Client: The target is a BON domain protein from Rosistilla: MITETFATQIDNEPLQIRVDSVIRQHPHLRGMGIRPHAEGQNVVLSGTVRSYFIKQMAQEAVRSVPGADRVDNQIEVHW

The starting nanobody, numbered sequentially, is: QVKLQQSGGGLVQPGGSLRLSCAASESIIGIYSNGWYRQAPGNQRELVATIFASGIALYADSVKGRFTISRDNAKNTVYLQMNNLEPGDTAVYYCNLLRGISHINLQSYWGQGTQVTVSS

Folding the sequences together gives this model.
Amino acid sequence: MITETFATQIDNEPLQIRVDSVIRQHPHLRGMGIRPHAEGQNVVLSGTVRSYFIKQMAQEAVRSVPGADRVDNQIEVHW
Amino acid sequence: QVKLQQSGGGLVQPGGSLRLSCAASESIIGIYSNGWYRQAPGNQRELVATIFASGIALYADSVKGRFTISRDNAKNTVYLQMNNLEPGDTAVYYCNLLRGISHINLQSYWGQGTQVTVSS
Repeated sequence: MITETFATQIDNEPLQIRVDSVIRQHPHLRGMGIRPHAEGQNVVLSGTVRSYFIKQMAQEAVRSVPGADRVDNQIEVHW
Repeated sequence: QVKLQQSGGGLVQPGGSLRLSCAASESIIGIYSNGWYRQAPGNQRELVATIFASGIALYADSVKGRFTISRDNAKNTVYLQMNNLEPGDTAVYYCNLLRGISHINLQSYWGQGTQVTVSS
């Protein structure tokens, strides 16, 4: 009988799911068209925003996610 | 449930300084971020400053160079030092804690608000 139906630990979700959730739920990033892409422990951020403030906030918010060791911020700032 | 208790507001003349405090009822170590927002009458609440778990701080352009956010983890308290205050800084200031309650969910907690009035 297989008893391991779920990893019940909060931190077991893939990094992609976790960074997606942060971007979707963050009060200043949601709806901004920011697209995170995780491979291993690296996250690439892409999209277009209207300020360097939002670009930097996206980077620091994702860096706060456990397992995001490197963030490559490719977000473009377009006035 | 995290409770945030604010203090330190008041009336000040232009060019003056105030320090706001926000004490959390639980440890703030490992939280996602702390922020300060402000809301003037008739306006939307706006982000003024935020400090992330890493210690990196970001500021709105309108306060950059004048305001400094900081954190004392031992006291579970975040501060906003506001220098060279201007009448346009008059607002109710709210502290915010953004906390992960799971690795895919965030929860926002708010303080009760503190009035800051800058008036000659």

Consultant: All structures and binding outcomes here are computational predictions, not measurements.

Client: Should I prioritize Phe52Tyr when choosing which binders to make?

Consultant: No, predicted binding falls. Phe52, in the binder's CDR2 loop, rests against the target's Glu60 and Ala61. Tyrosine yields no reliable pose, perhaps because its added hydroxyl fits poorly there.

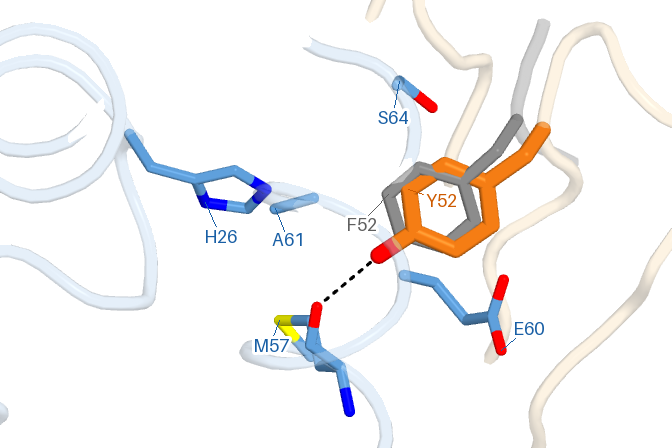
Phe52Tyr near target Glu60 and Ala61, with the old side chain gray, the new one orange and target residues blue. These views use one predicted model apiece and draw its polar contacts as dashes; the text counts only contacts that most of the models share.

Client: Does a candidate with Ile101Thr and Leu106His, both in CDR3, outperform the baseline?

Consultant: No, it is predicted to underperform, and its placement is uncertain. Ile101 has no stable contact, while Leu106 lies against target Gln25 and hydrogen-bonds to it through the backbone. Losing leucine's packing may hurt, but the edits' effects cannot be separated.

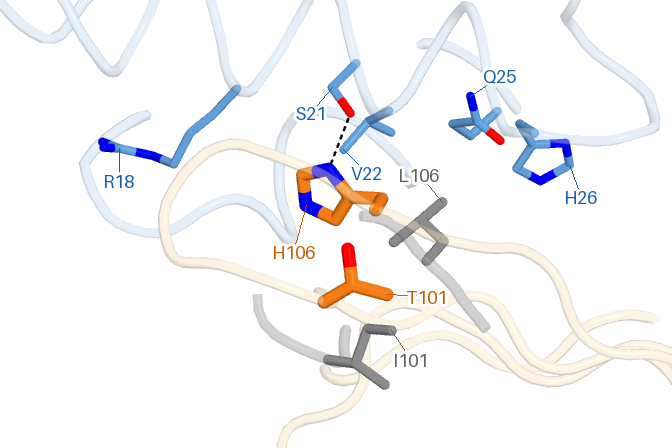
Ile101Thr and Leu106His, with target Val22, Gln25 and His26.

Client: Is Tyr32Ile likely to reinforce the interaction?

Consultant: Yes, modelled binding improves, making this the baseline. In CDR1, tyrosine touches target Val22, Ala61, Ser64 and Val65 and hydrogen-bonds to Ala61's backbone. Isoleucine keeps Ala61 and Ser64 and adds a backbone hydrogen bond to Ser64, while binder Leu106 reaches Val22. A smaller hydrophobic side chain may let the surfaces settle together.

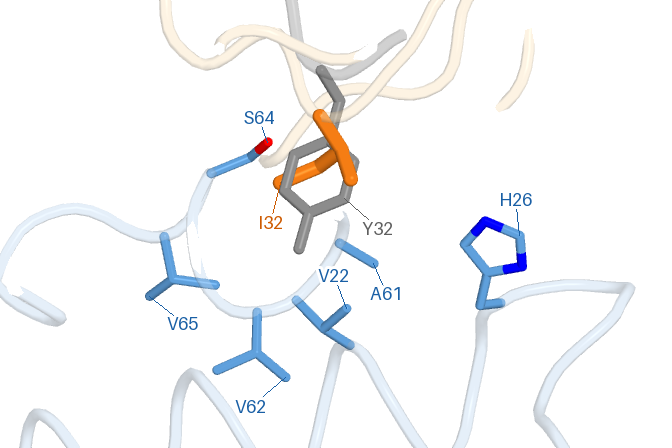
Tyr32Ile among target Val22, Ala61, Ser64 and Val65.

Client: Could Ile56Thr cost the binder some grip?

Consultant: No, the predicted grip stays about the same, so Ile56 remains. Both side chains at this CDR2 position lean on target Glu60. Threonine adds a hydrogen bond to it, which may only repay the cost of displacing water.

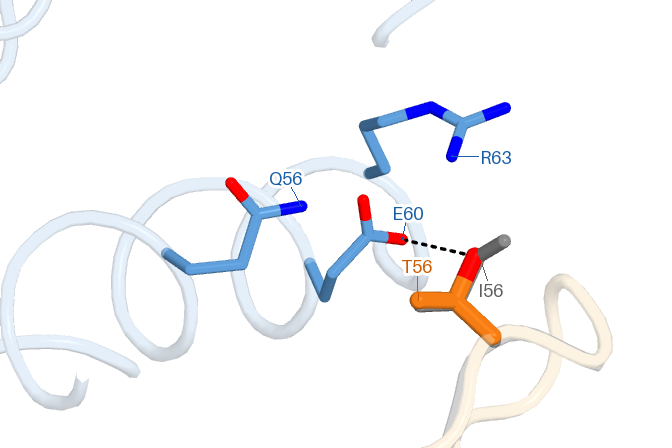
Ile56Thr beside target Gln56, Glu60 and Arg63.

Client: Should Leu58Ile be a priority?

Consultant: No, computed binding falls sharply. Either residue, in CDR2, meets target Phe53, Gln56 and Met57, but binder Ile32 loses its packing against target Ser64, as does binder Leu106 against Val22. Branching nearer the backbone may shift how the whole nanobody sits.

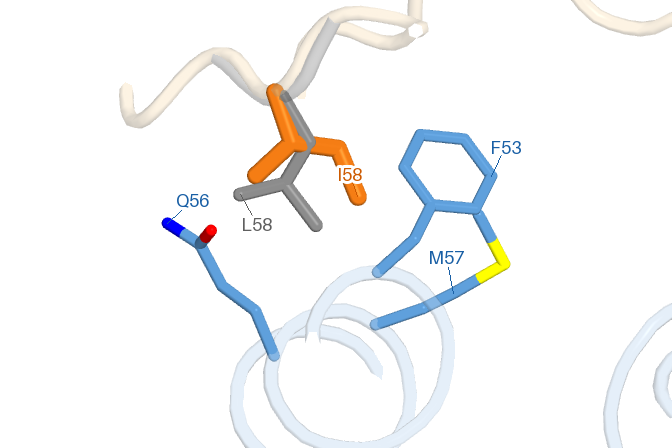
Leu58Ile against target Phe53, Gln56 and Met57, with the old binder overlaid on the new pose.

Client: Does Leu98Glu beat the baseline?

Consultant: No, it is expected to bind less well. Leu98, in CDR3, contacts target His26. Glutamate also reaches Pro27, while binder Ile32 gains target Val22 and Val65 and binder Ser33 hydrogen-bonds to His26. The cost of partly burying a charge may outweigh these additions.

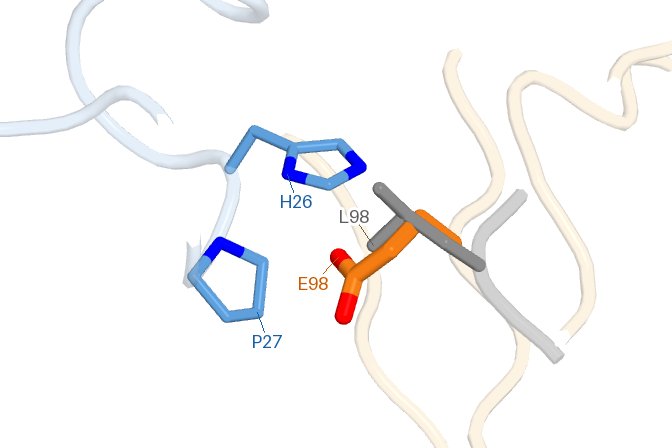
Leu98Glu beside target His26 and Pro27.

Client: Would Ser33Arg strengthen the interaction?

Consultant: No, it is predicted to undermine it severely. Ser33, in CDR1, only grazes target His26. With arginine no dependable pose emerges, suggesting too little room for a long, charged side chain.

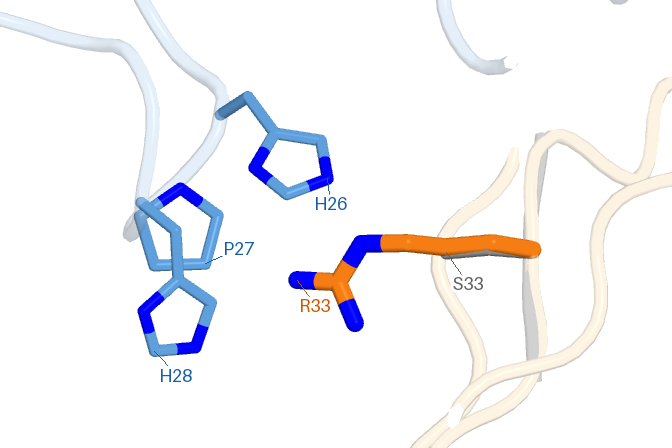
Ser33Arg overlaid on the earlier pose, near target His26, Pro27 and His28.

Client: Could Leu58Val loosen the grip?

Consultant: Yes, the modelled grip loosens greatly, and the binder has no clear placement. Valine is shorter than the leucine lying on target Phe53, Gln56 and Met57, and branches early like isoleucine. This patch appears to need leucine's shape as well as its hydrophobicity.

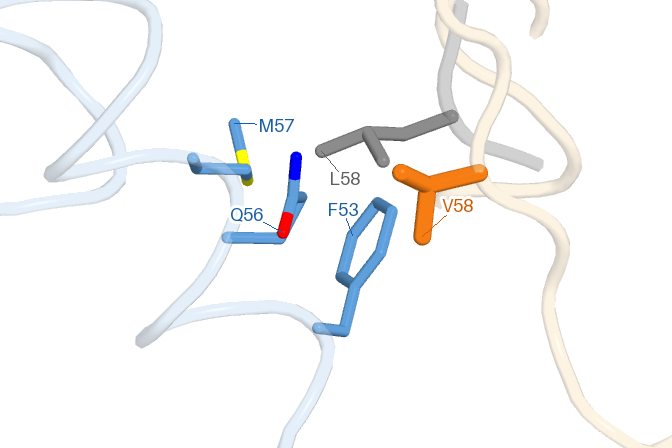
Leu58Val facing target Phe53, Gln56 and Met57.

Client: Is Phe52Leu worth prioritizing?

Consultant: No, predicted binding drops steeply. In the baseline, the ring covers target Met57, Glu60 and Ala61. Leucine gives no trustworthy pose, possibly because it cannot supply that broad, flat surface.

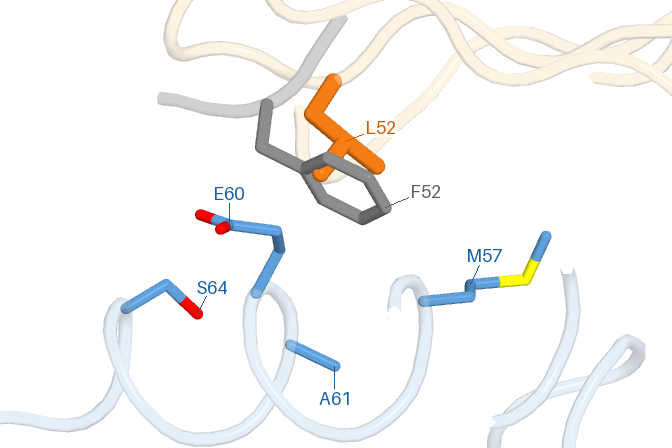
Phe52Leu near target Met57, Glu60 and Ala61.

Client: Does the Phe52Val candidate outperform the baseline?

Consultant: No, it is predicted to do far worse, with no settled pose. Valine is smaller still and presumably cannot span target Met57, Glu60 and Ala61 as phenylalanine does.

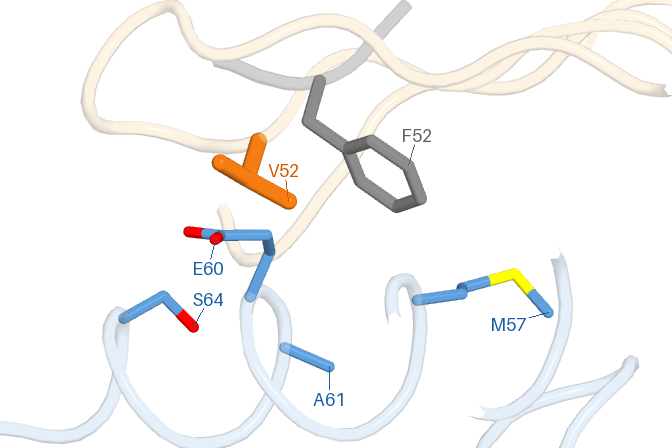
Phe52Val near target Met57, Glu60 and Ala61.

Client: Is Ser54Asp likely to reinforce binding?

Consultant: No, computed binding is much weaker. Ser54, in CDR2, hydrogen-bonds to target Glu60. The candidate cannot be placed reliably, but repulsion between aspartate and that glutamate is a plausible cause.

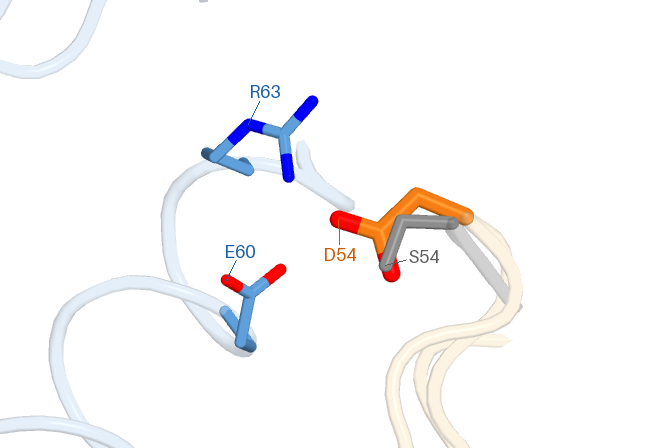
Ser54Asp overlaid on the earlier pose, beside target Glu60 and Arg63.

Client: Could Ile101Pro cost some grip?

Consultant: No, the predicted grip tightens greatly, and this becomes the baseline. Neither residue touches the target steadily. Elsewhere, binder Leu98 gains target Pro27, and binder His103 gains Val22 and Val65. Binder Ile32 loses its packing and backbone bond to target Ser64, and binder Ile104 its backbone bond to Ser21. Proline restricts the backbone, so it may hold CDR3 in a favorable shape.

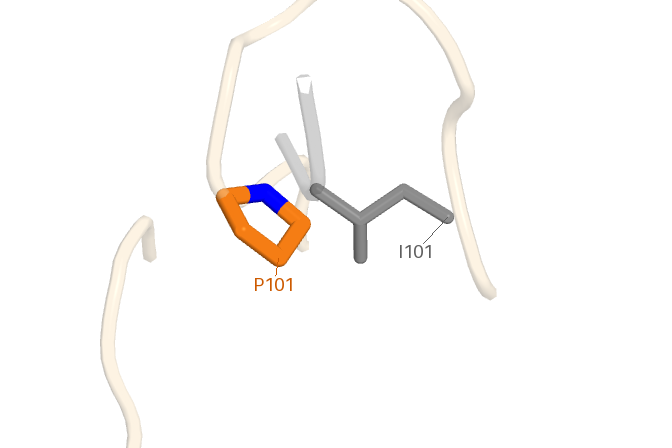
Ile101Pro, with no target residue close enough to draw.

Client: Should I prioritize Ala53Leu with Leu98Tyr?

Consultant: No, expected binding falls. In CDR2, Ala53 just brushes target Ser64, whereas leucine presses against it. Tyrosine at binder position 98 keeps target Pro27 but loses His26. That loss may matter, though either edit could be responsible.

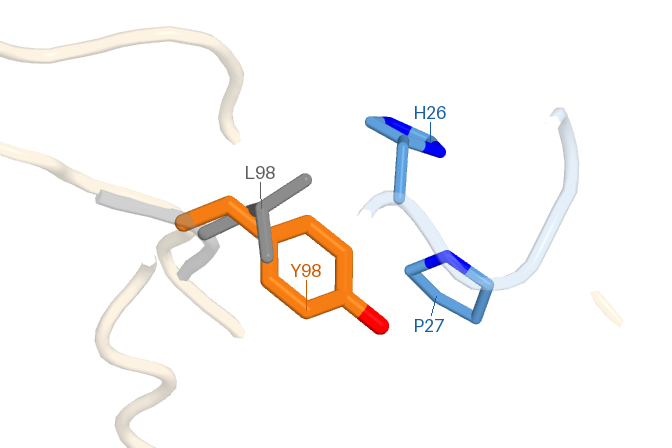
Leu98Tyr beside target His26 and Pro27.

Client: Does Ile32Phe do better than the baseline?

Consultant: No, it underperforms in the prediction. Isoleucine now touches target Ala61, and phenylalanine adds Val22, His26 and Ser64. Despite some gains elsewhere, binder Phe52 loses target Met57, binder Ser54 its bond to Glu60, and binder His103 its packing against Arg18. As with tyrosine, a ring here may disturb the wider fit.

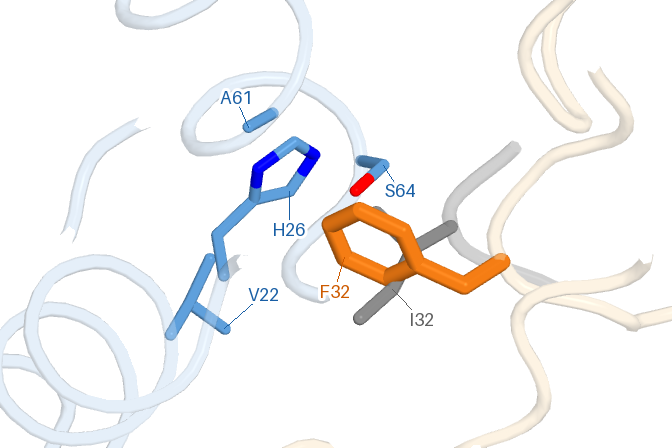
Ile32Phe among target Val22, His26, Ala61 and Ser64.

Client: Are Ser54Tyr and Gly100Leu together likely to reinforce the interaction?

Consultant: Yes, predicted binding strengthens, and both join the baseline. Tyrosine trades serine's hydrogen bond to target Glu60 for packing against Arg63. In CDR3, leucine reaches target Arg18, where glycine had no lasting contact. Binder Ile32 picks up target Val22 and recovers Ser64, while binder His103 leaves Val22, Val65 and Pro66. Arginine's long side chain may offer both newcomers a useful packing surface, but neither edit can be credited alone.

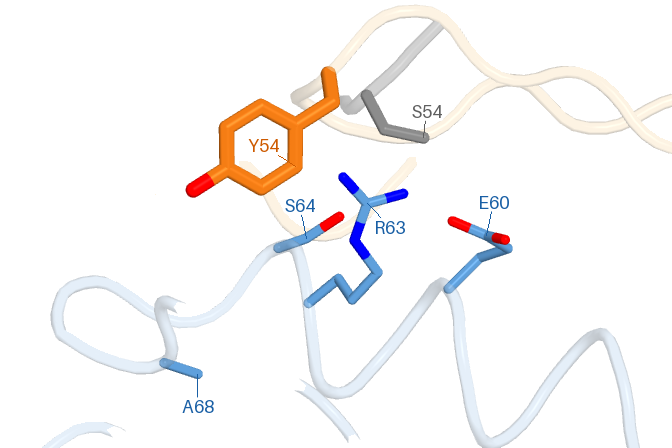
Ser54Tyr near target Glu60, Arg63 and Ser64.

Client: Might Ile56Arg weaken the hold?

Consultant: No, the modelled hold is essentially unchanged, and the baseline stands. Arginine keeps isoleucine's contact with target Glu60 and adds a salt bridge, whose benefit may be offset by lost hydration and flexibility.

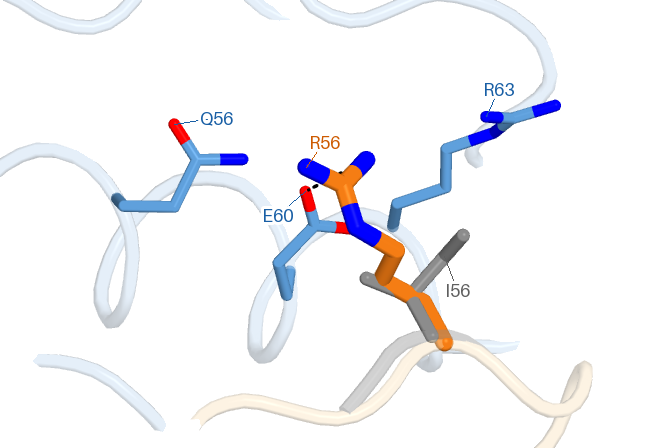
Ile56Arg beside target Gln56, Glu60 and Arg63.

Client: Does Leu98Ser deserve priority?

Consultant: No, predicted binding declines. Serine scarcely reaches target His26 and Pro27, which leucine covers. Hydrogen bonds from binder Tyr37 to target His28 and binder His103 to Arg18 also disappear, although other residues gain contacts with target His26 and Met57. Leucine's nonpolar packing again seems hard to replace.

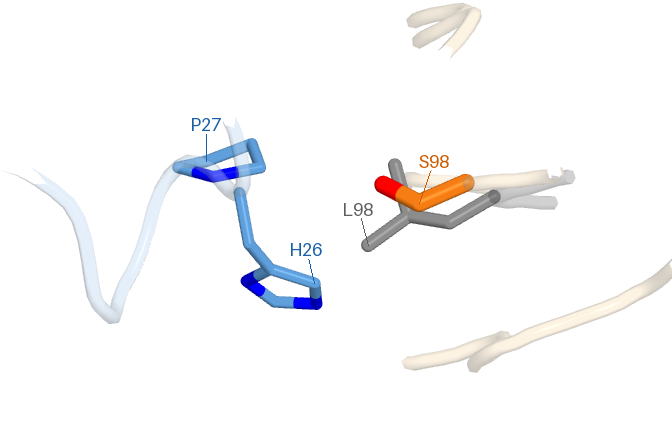
Leu98Ser beside target His26 and Pro27.

Client: Does His103Ser outperform the baseline?

Consultant: No, they are predicted to perform alike, so His103 stays in CDR3. Serine loses the hydrogen bond to target Arg18 but keeps the packing there and the backbone bond to Ser21, suggesting that the ring is dispensable.

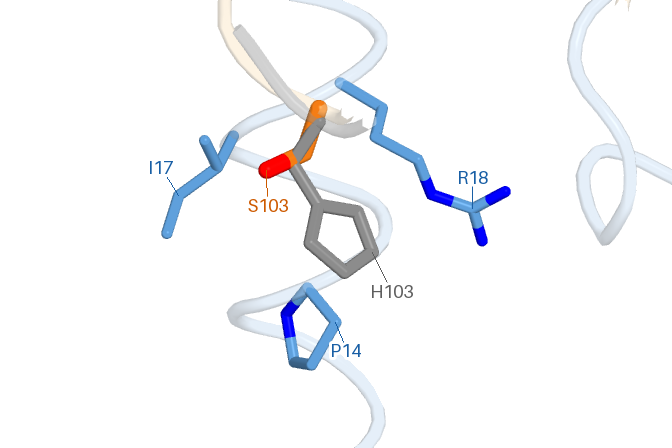
His103Ser near target Pro14, Ile17 and Arg18.

Client: Which design is best overall?

Consultant: The one carrying Tyr32Ile, Ser54Tyr, Gly100Leu and Ile101Pro, which has a confidently modelled interface and far better predicted binding than the start: QVKLQQSGGGLVQPGGSLRLSCAASESIIGIISNGWYRQAPGNQRELVATIFAYGIALYADSVKGRFTISRDNAKNTVYLQMNNLEPGDTAVYYCNLLRLPSHINLQSYWGQGTQVTVSS

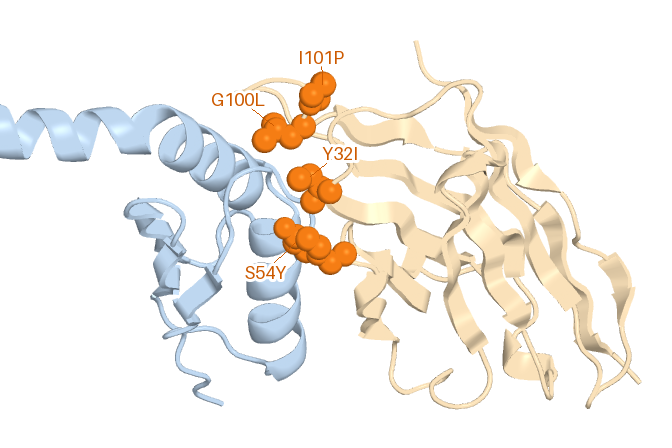
The final complex, with the target pale blue, the binder pale orange and changed side chains as orange spheres.

Client: What does this target want from a binder?

Consultant: The predictions favor closely fitted hydrophobic side chains: binder Phe52 over target Met57, Glu60 and Ala61, binder Leu58 against target Phe53, Gln56 and Met57, and binder Leu98 on target His26 and Pro27. They also favor isoleucine at binder position 32, proline at 101, and the pairing of Tyr54 and Leu100 against the target's arginines. The binder's framework residues Tyr37 and Leu47 meet target His28, and CDR3 makes backbone hydrogen bonds to target Ser21 and Gln25.

On the binder, the predictions argue against replacing Phe52, early branching at 58, aromatic rings at 32, arginine at 33, aspartate at 54 and polar residues at 98. Positions 56 and 103 look tolerant, but extra polar bonds from 56 to target Glu60 bring no computed gain.